# Mutating a minibinder against a bacterial Ig-like domain protein

The target is an Ig-like domain-containing protein from a species of Erysipelothrix.

Target sequence: MRYPNPTVTVDKVENPTKIEATPAIAESSLKWVIKSGTTDIKSGTGSIITEDLKGLADGSYTVVFTERSPRGFNQRCSERFYSESTD

Starting binder sequence: DIKQVYWLNNELEADDGTYLELELSVDKLSDGTYRANAFMFFLRGGRPNSAIETAIVSKEDVKDTLENMIKRLLKKLGIDDYYDFSFSLPIQ

The predicted pose of the binder on its target:
């Protein structure tokens, strides 16, 4: 294994309550963006998203984690999820 | 009706210009089967190469199918020394 990839875990594809990334390299910095289409809805730093998942309008979203490794590479890991009201 | 139930994209860009992209997706088909899709692109030394795989499988076989697709794509593109990919599949 030369270049491990970061992973993203969504607890549920519909109405997730936690999104967590594991960086490929422990010393890396992580940033995240939640997008609707091409529009950035929310952004932050770190590996865990919980409170910012609240209050999203119904629709599909993409979470994008960006990792800058001190080993001379950048990595991005993106995953799609959905927000849907049951009322 | 066809509904995409999983989508993931992973990209690596090294300072020497090496680039690797993996995209996975799964669609639920109207007959209750699942279409698993994998795309890989690899650029090293200015030489691009890419490949795709697609298969229609039962729900229970989706994860293993994607894992095997990734292994075959890595071998086809000659990336066995570069990439160890894992993913979570929250389909249920």
């Amino acid at each position: 294994m030369r270049y491990p990839n970061p992973t993203v875990t969504v607890d549920k594809v519909e109405n997730p309550t936690k999104i967590e990334a594991t960086p490929a390299i422990a010393e890396s910095s992580l940033k995240w963006v939640i997008k609707s289409g091409t529009t950035d809805i929310k952004s932050g730093t770190g590996s865990i998203i919980t409170e910012d998942l609240k209050g999203l309008a119904d629709g599909s979203y993409t979470v994008v984690f960006t990792e800058r490794s001190p080993r001379g590479f950048n990595q991005r890991c993106s995953e799609r999820f959905y927000s849907e009201s049951t009322d | 009706d066809i509904k995409q139930v999983y989508w993931l994209n992973n990209e690596l860009e090294a300072d020497d210009g090496t680039y690797l992209e993996l995209e996975l997706s799964v669609d639920k088909l109207s007959d209750g089967t699942y279409r698993a899709n994998a795309f890989m692109f690899f650029l090293r030394g200015g030489r691009p190469n890419s490949a795709i795989e697609t298969a229609i499988v039962s729900k229970e076989d989706v994860k293993d199918t994607l894992e095997n697709m990734i292994k075959r794509l890595l071998k086809k593109l000659g990336i066995d020394d570069y990439y160890d990919f894992s993913f979570s599949l929250p389909i249920q």

All structures and binding outcomes here are computer predictions, and none comes from an experiment.

## Mutant 1: E11A and A14L

In the binder's first strand, Glu11 pairs backbones and forms a salt bridge with target Arg76, while Ala14 rests against target Phe73. With both mutations, binding is expected to stay about level, so the starting design stands.

Ala11 keeps the backbone pairing but loses the salt bridge, and binder Asp15 loses its hydrogen bond to target Gly72. The larger Leu14 also reaches target Tyr3, which may offset these losses.

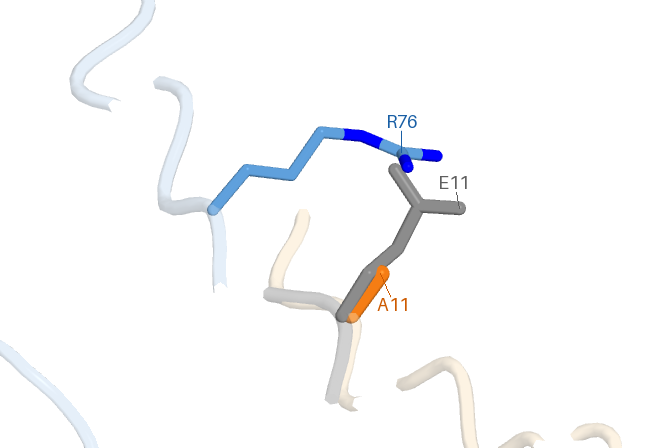
E11A beside target Arg76, with the old side chain in gray, the new one in orange and the target in blue. The close-ups each come from a single predicted structure, whose polar contacts are dashed; the text counts only contacts that most of the models share.

## Mutant 2: Y6G and N9R

Next come binder Tyr6, which grazes target Glu79, and Asn9, which pairs backbones with target Ser78. These mutations help predicted binding, making this the best design so far.

Gly6 has no lasting contact, and Arg9 keeps the pairing. Elsewhere, binder Glu13 gains a salt bridge to target Arg76, and binder Tyr83 and Asp84 settle against target Tyr3 and Arg2, though binder Trp7 loses its backbone bond to target Arg80. The benefit may therefore be indirect.

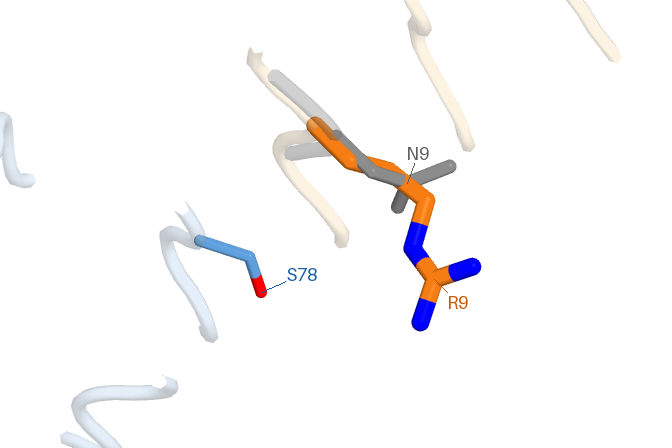
N9R beside target Ser78.

## Mutant 3: D15E and S86A

Asp15, in a binder loop, forms a salt bridge with target Arg68 and a backbone bond with target Gly72. Binder Ser86 has a backbone bond to target Asn5. When both are mutated, predicted binding weakens, and the pair is dropped.

Glu15 keeps its salt bridge but loses the Gly72 bond, and binder Glu13 loses its bridge to target Arg76. Ala86 retains its bond. Glutamate's extra carbon may make it too long for this spot.

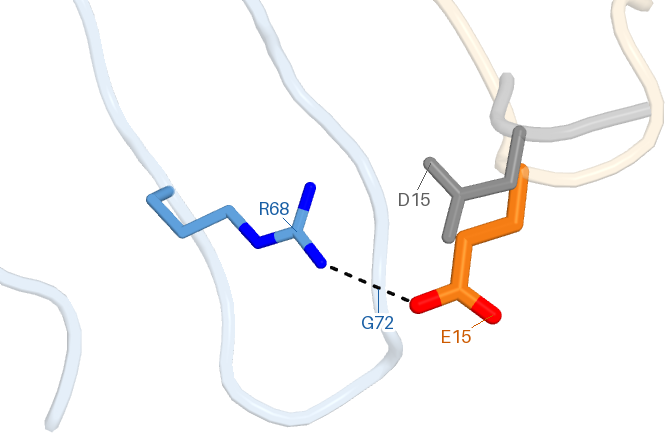
D15E with target Arg68 and Gly72.

## Mutant 4: N10Y and E11H

Binder Asn10 hydrogen-bonds to the backbone of target Pro6 and lies against target Cys77, while Glu11 bridges to target Arg76. There is reason to expect weaker binding from these mutations, so neither is kept.

Tyr10 contacts target Asn5 and Gln75 instead, perhaps because its ring cannot fit where asparagine sits. His11 keeps the backbone pairing, but the salt bridges from binder positions 11 and 13 disappear.

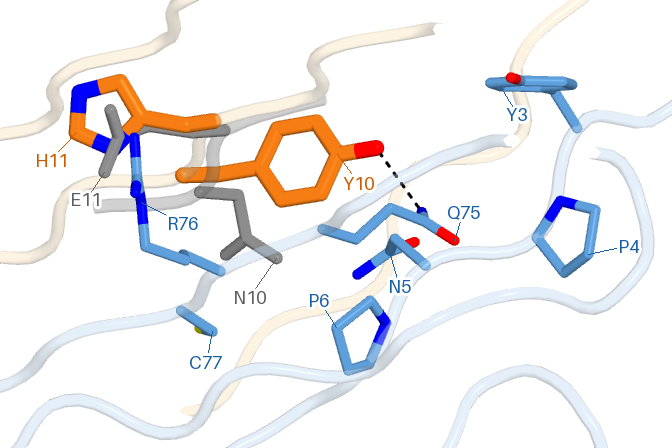
N10Y and E11H among target Asn5, Pro6, Gln75, Arg76 and Cys77.

## Mutant 5: L8Y and R9Y

Binder Leu8 brushes target Ser78 and Glu79, and Arg9 pairs backbones with that serine. Modeling suggests that the binder loses much of its affinity with the two tyrosines, and they are discarded.

Tyr9 keeps the pairing. Tyr8 now leans on target Cys77, while binder Asn10 loses both that cysteine and target Pro6. The new ring may be crowding it out.

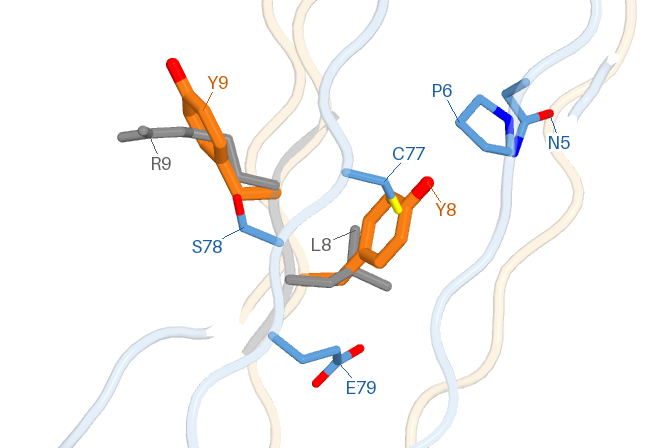
L8Y and R9Y near target Pro6, Cys77, Ser78 and Glu79.

## Mutant 6: D15T and D84W

Binder Asp15 and Asp84 form salt bridges with target Arg68 and Arg2, respectively. Replacing both is predicted to yield a far looser binder, so the aspartates stay.

The mutant cannot be placed reliably on the target, leaving its contacts unknown. Losing negative charge opposite the arginines is a plausible cause.

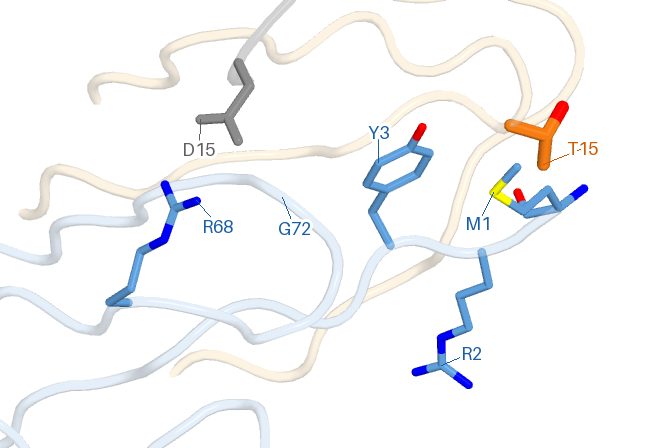
D15T laid onto the earlier design's pose, with target Arg68 and Gly72.

## Mutant 7: E13D and S88N

Binder Glu13 pairs backbones with target Asn74 and bridges to target Arg76, while Ser88 only skims target Val8 and Thr9. With these mutations, binding is expected to increase, and this becomes the best design so far.

Asp13 preserves the glutamate's interactions, and Asn88 adds a hydrogen bond to target Thr9. Either that bond or the shorter, less flexible acid could be responsible.

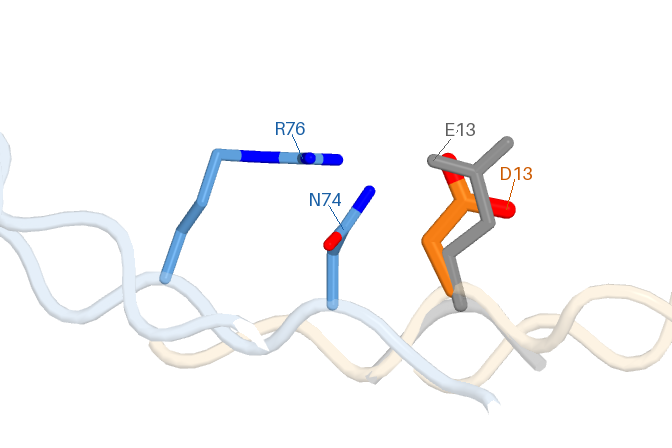
E13D with target Asn74 and Arg76.

## Mutant 8: Y19W and F85H

Consider binder Tyr19, in faint contact with target Arg76 from the second strand, and Phe85, which rests on target Asn5. Mutating them badly hurts predicted binding, and both are restored.

No dependable bound arrangement emerges. The smaller, more polar histidine may pack poorly, or tryptophan may disturb the binder's sheet.

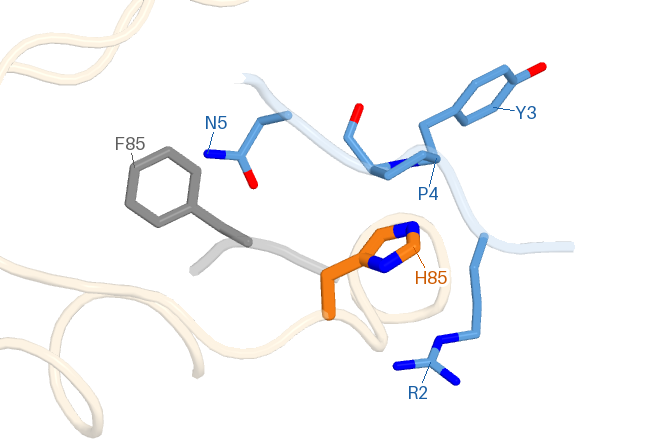
F85H laid onto the earlier design's pose, beside target Arg2 through Asn5.

## Mutant 9: L8F and E11I

Binder Leu8 lightly touches target Ser78 and Glu79, and Glu11 holds target Arg76. With these replacements, modeled binding weakens sharply, so they are set aside.

Ile11 keeps the backbone pairing but cannot form a salt bridge, and binder Asp13 loses its own. Phe8 moves onto target Cys77 as binder Asn10 loses its contacts. This echoes L8Y and again suggests crowding by an aromatic ring.

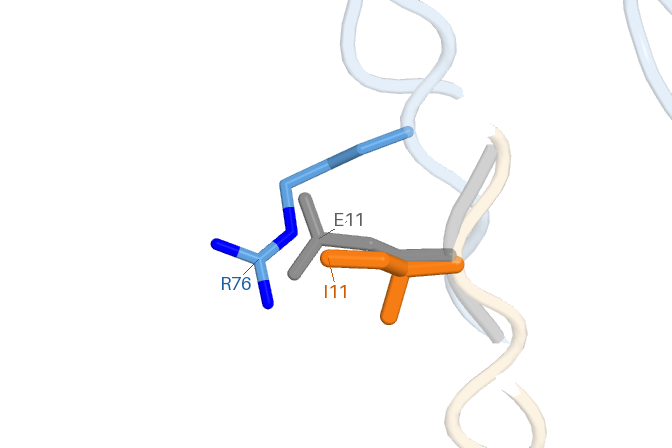
E11I beside target Arg76.

## Mutant 10: M69F and L89Q

Met69, in the binder's helix, has no stable target contact, and Leu89 just reaches target Glu79. There is reason to expect stronger binding from this pair, which gives the new best design so far.

Neither new residue steadily touches the target, although binder Gln92 now packs against target Val13. The contacts leave the cause unclear, but the binder's tail may settle differently.

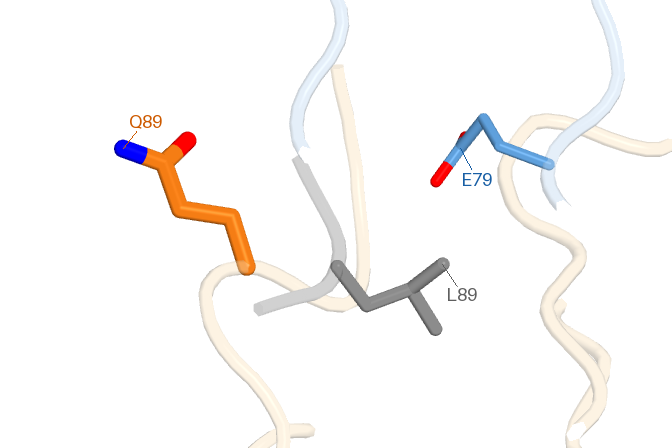
L89Q near target Glu79.

## Mutant 11: D61Q and S86E

Binder Asp61, in the helix, has no regular target partner, while Ser86 makes a backbone bond to target Asn5. Modeling suggests a large loss of affinity, and the mutations are not kept.

Glu86 preserves the bond and Gln61 remains unengaged, so the contacts do not explain the drop.

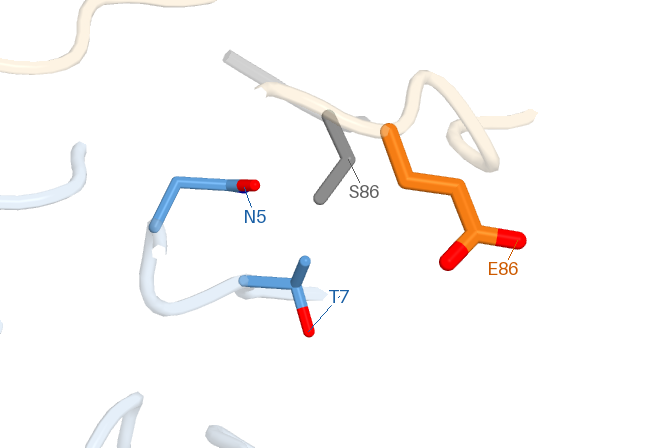
S86E with target Asn5 and Thr7.

## Mutant 12: W7Q and D84W

Binder Trp7 spreads across target Thr62, Ser78, Glu79 and Arg80, and binder Asp84 lies against target Arg2. These mutations yield a much looser binder in the prediction and are dropped.

As in the other mutant containing D84W, the binding position is uncertain. Glutamine probably cannot cover the surface that tryptophan does, but bulk at position 84 could also be to blame.

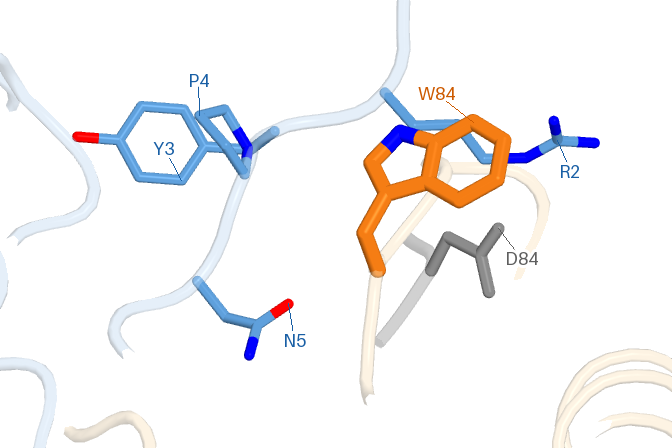
D84W laid onto the earlier design's pose, beside target Arg2 through Asn5.

## Mutant 13: Y82L and F87R

In the binder's tail, Tyr82 grazes target Arg2 and Tyr3, and Phe87 grazes target Thr7. Once both change, binding is expected to decrease, so the best design so far stands.

Leu82 and Arg87 gain hydrogen bonds to the target backbone at Tyr3 and Asn5. However, binder Ser86 and Gln92 let go of target Asn5 and Val13, which may cost more than the new bonds repay.

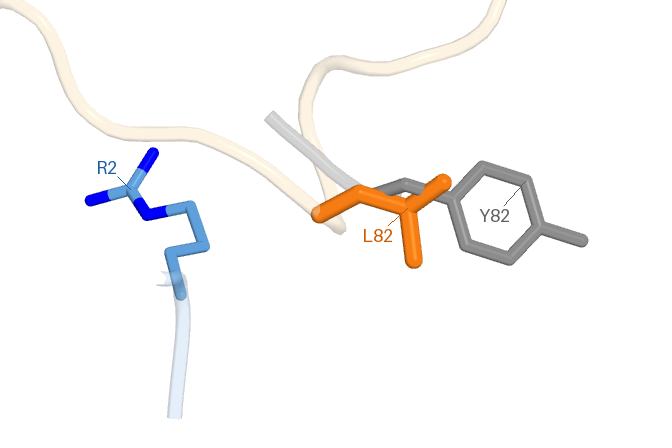
Y82L beside target Arg2.

## Mutant 14: Q4H and D84N

Let's turn to binder Gln4, hydrogen-bonded to target Arg80, and Asp84, which sits against target Arg2. The mutations greatly hurt predicted binding and go no further.

His4 makes no lasting contact, while Asn84 pairs backbones with target Tyr3. The lost Arg80 bond and the missing negative charge near Arg2 could each contribute.

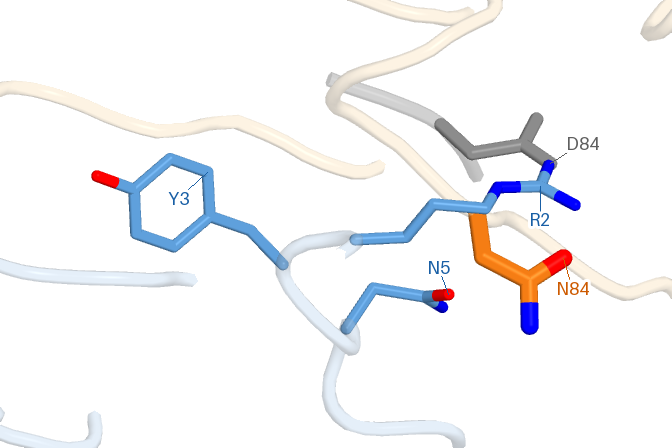
D84N with target Arg2, Tyr3 and Asn5.

## Mutant 15: Y83M and F85Y

Binder Tyr83 brushes target Arg2, and Phe85 rests on target Asn5. When the pair is applied, computed binding weakens greatly, and it is rejected.

Both new residues pack against Asn5, and binder Asp81 and Gln89 pick up target Met1 and Glu79. Yet binder Ser86 and Gln92 again lose their partners, suggesting an unfavorable rearrangement of the tail.

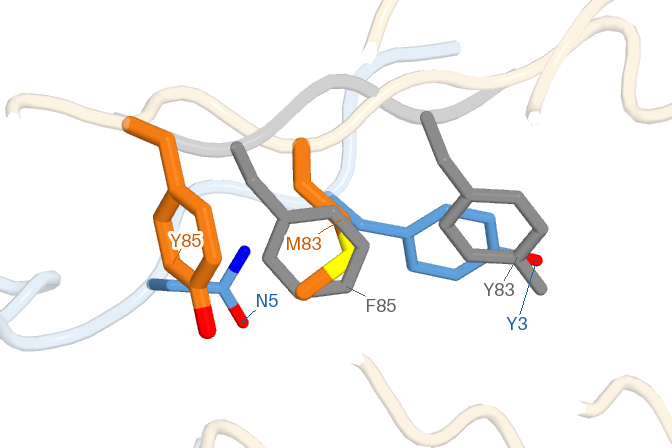
Y83M and F85Y near target Tyr3 and Asn5, with the old binder laid onto the new pose.

## Mutant 16: E11W and F85T

Binder Glu11 forms its salt bridge with target Arg76, and Phe85 covers target Asn5. There is reason to expect far weaker binding here, so neither mutation stays.

Trp11 spans target Val64, Arg76 and Ser78, but Thr85 scarcely reaches target Asn5, which now bonds to binder Tyr83 instead of Ser86. The broader packing apparently cannot make up for the lost charge and phenyl ring.

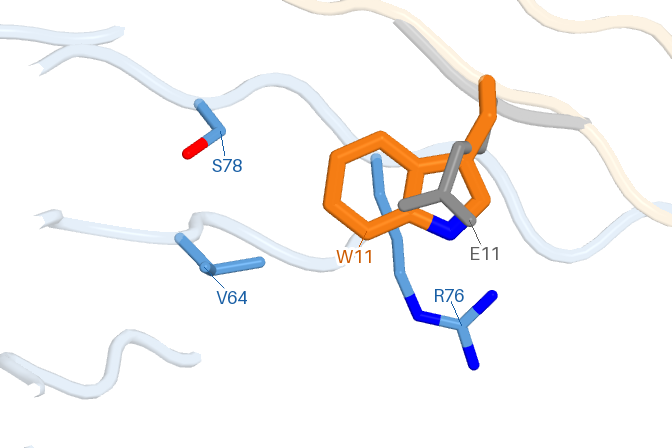
E11W with target Val64, Arg76 and Ser78.

## Mutant 17: S86L and Q92N

Binder Ser86 bonds to target Asn5, and Gln92 leans on target Val13. Modeling suggests a steep loss of affinity, and the pair is discarded.

The binder shifts on the target. Leu86 meets target Phe73, Asn92 has no stable contact, and binder Asn10 and Phe85 lose their holds. Leucine may draw the tail toward a different hydrophobic surface.

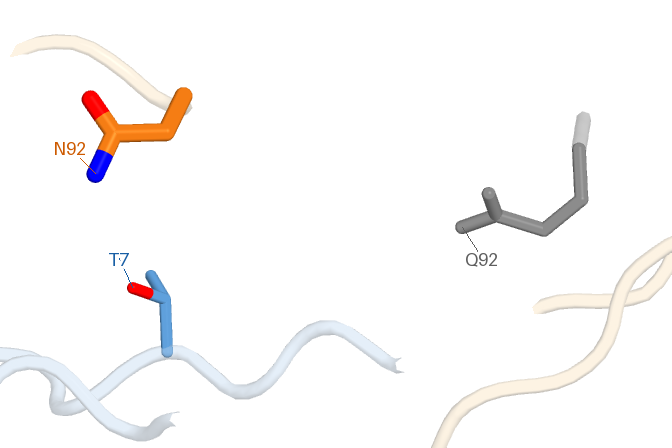
Q92N near target Thr7, with the old binder laid onto the new pose.

## What this target wants

The best design overall is mutant 10, which carries Y6G, N9R, E13D, M69F, S88N and L89Q and is predicted to bind far better than the start.

Final binder sequence: DIKQVGWLRNELDADDGTYLELELSVDKLSDGTYRANAFMFFLRGGRPNSAIETAIVSKEDVKDTLENFIKRLLKKLGIDDYYDFSFNQPIQ

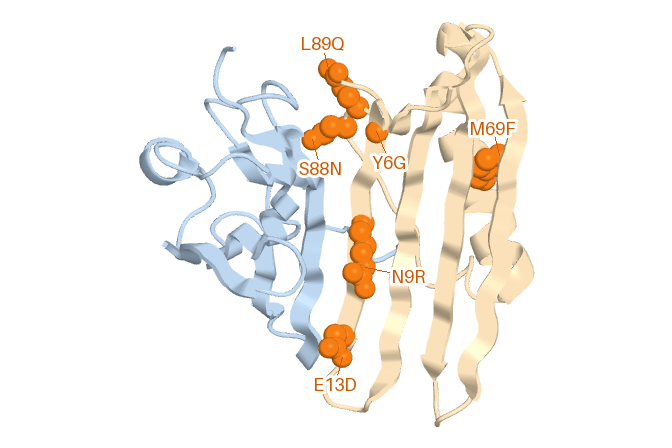
The final complex, with the target in pale blue, the binder in pale orange and the side chains that differ from the start as orange spheres.

The predictions favor a binder that extends the target's sheet, with positions 9, 11, 13 and 15 pairing backbones with target Ser78, Arg76, Asn74 and Gly72. Acids suit the arginines alongside: binder Glu11 and Asp13 face target Arg76, and binder Asp15 faces target Arg68. The binder's strand also supplies a broad aromatic at Trp7, hydrophobic packing at Leu12 and hydrogen-bonding amides at Gln4 and Asn10.

The binder's tail provides another grip. Here the predictions favor an acid at 84 beside target Arg2, phenylalanine at 85 and serine at 86 against target Asn5, and amides at 88 and 92 reaching target Thr9 and Val13.

They disfavor aromatics at binder position 8, bulky replacements at 10 and 11, and substitutions at 15 or 84 through 86. Because mutations come in pairs, these preferences remain inferences, and Glu11's salt bridge appears dispensable when E11A accompanies A14L. In general, the predictions favor adding contacts while leaving Asn10 and the tail's existing grip in place.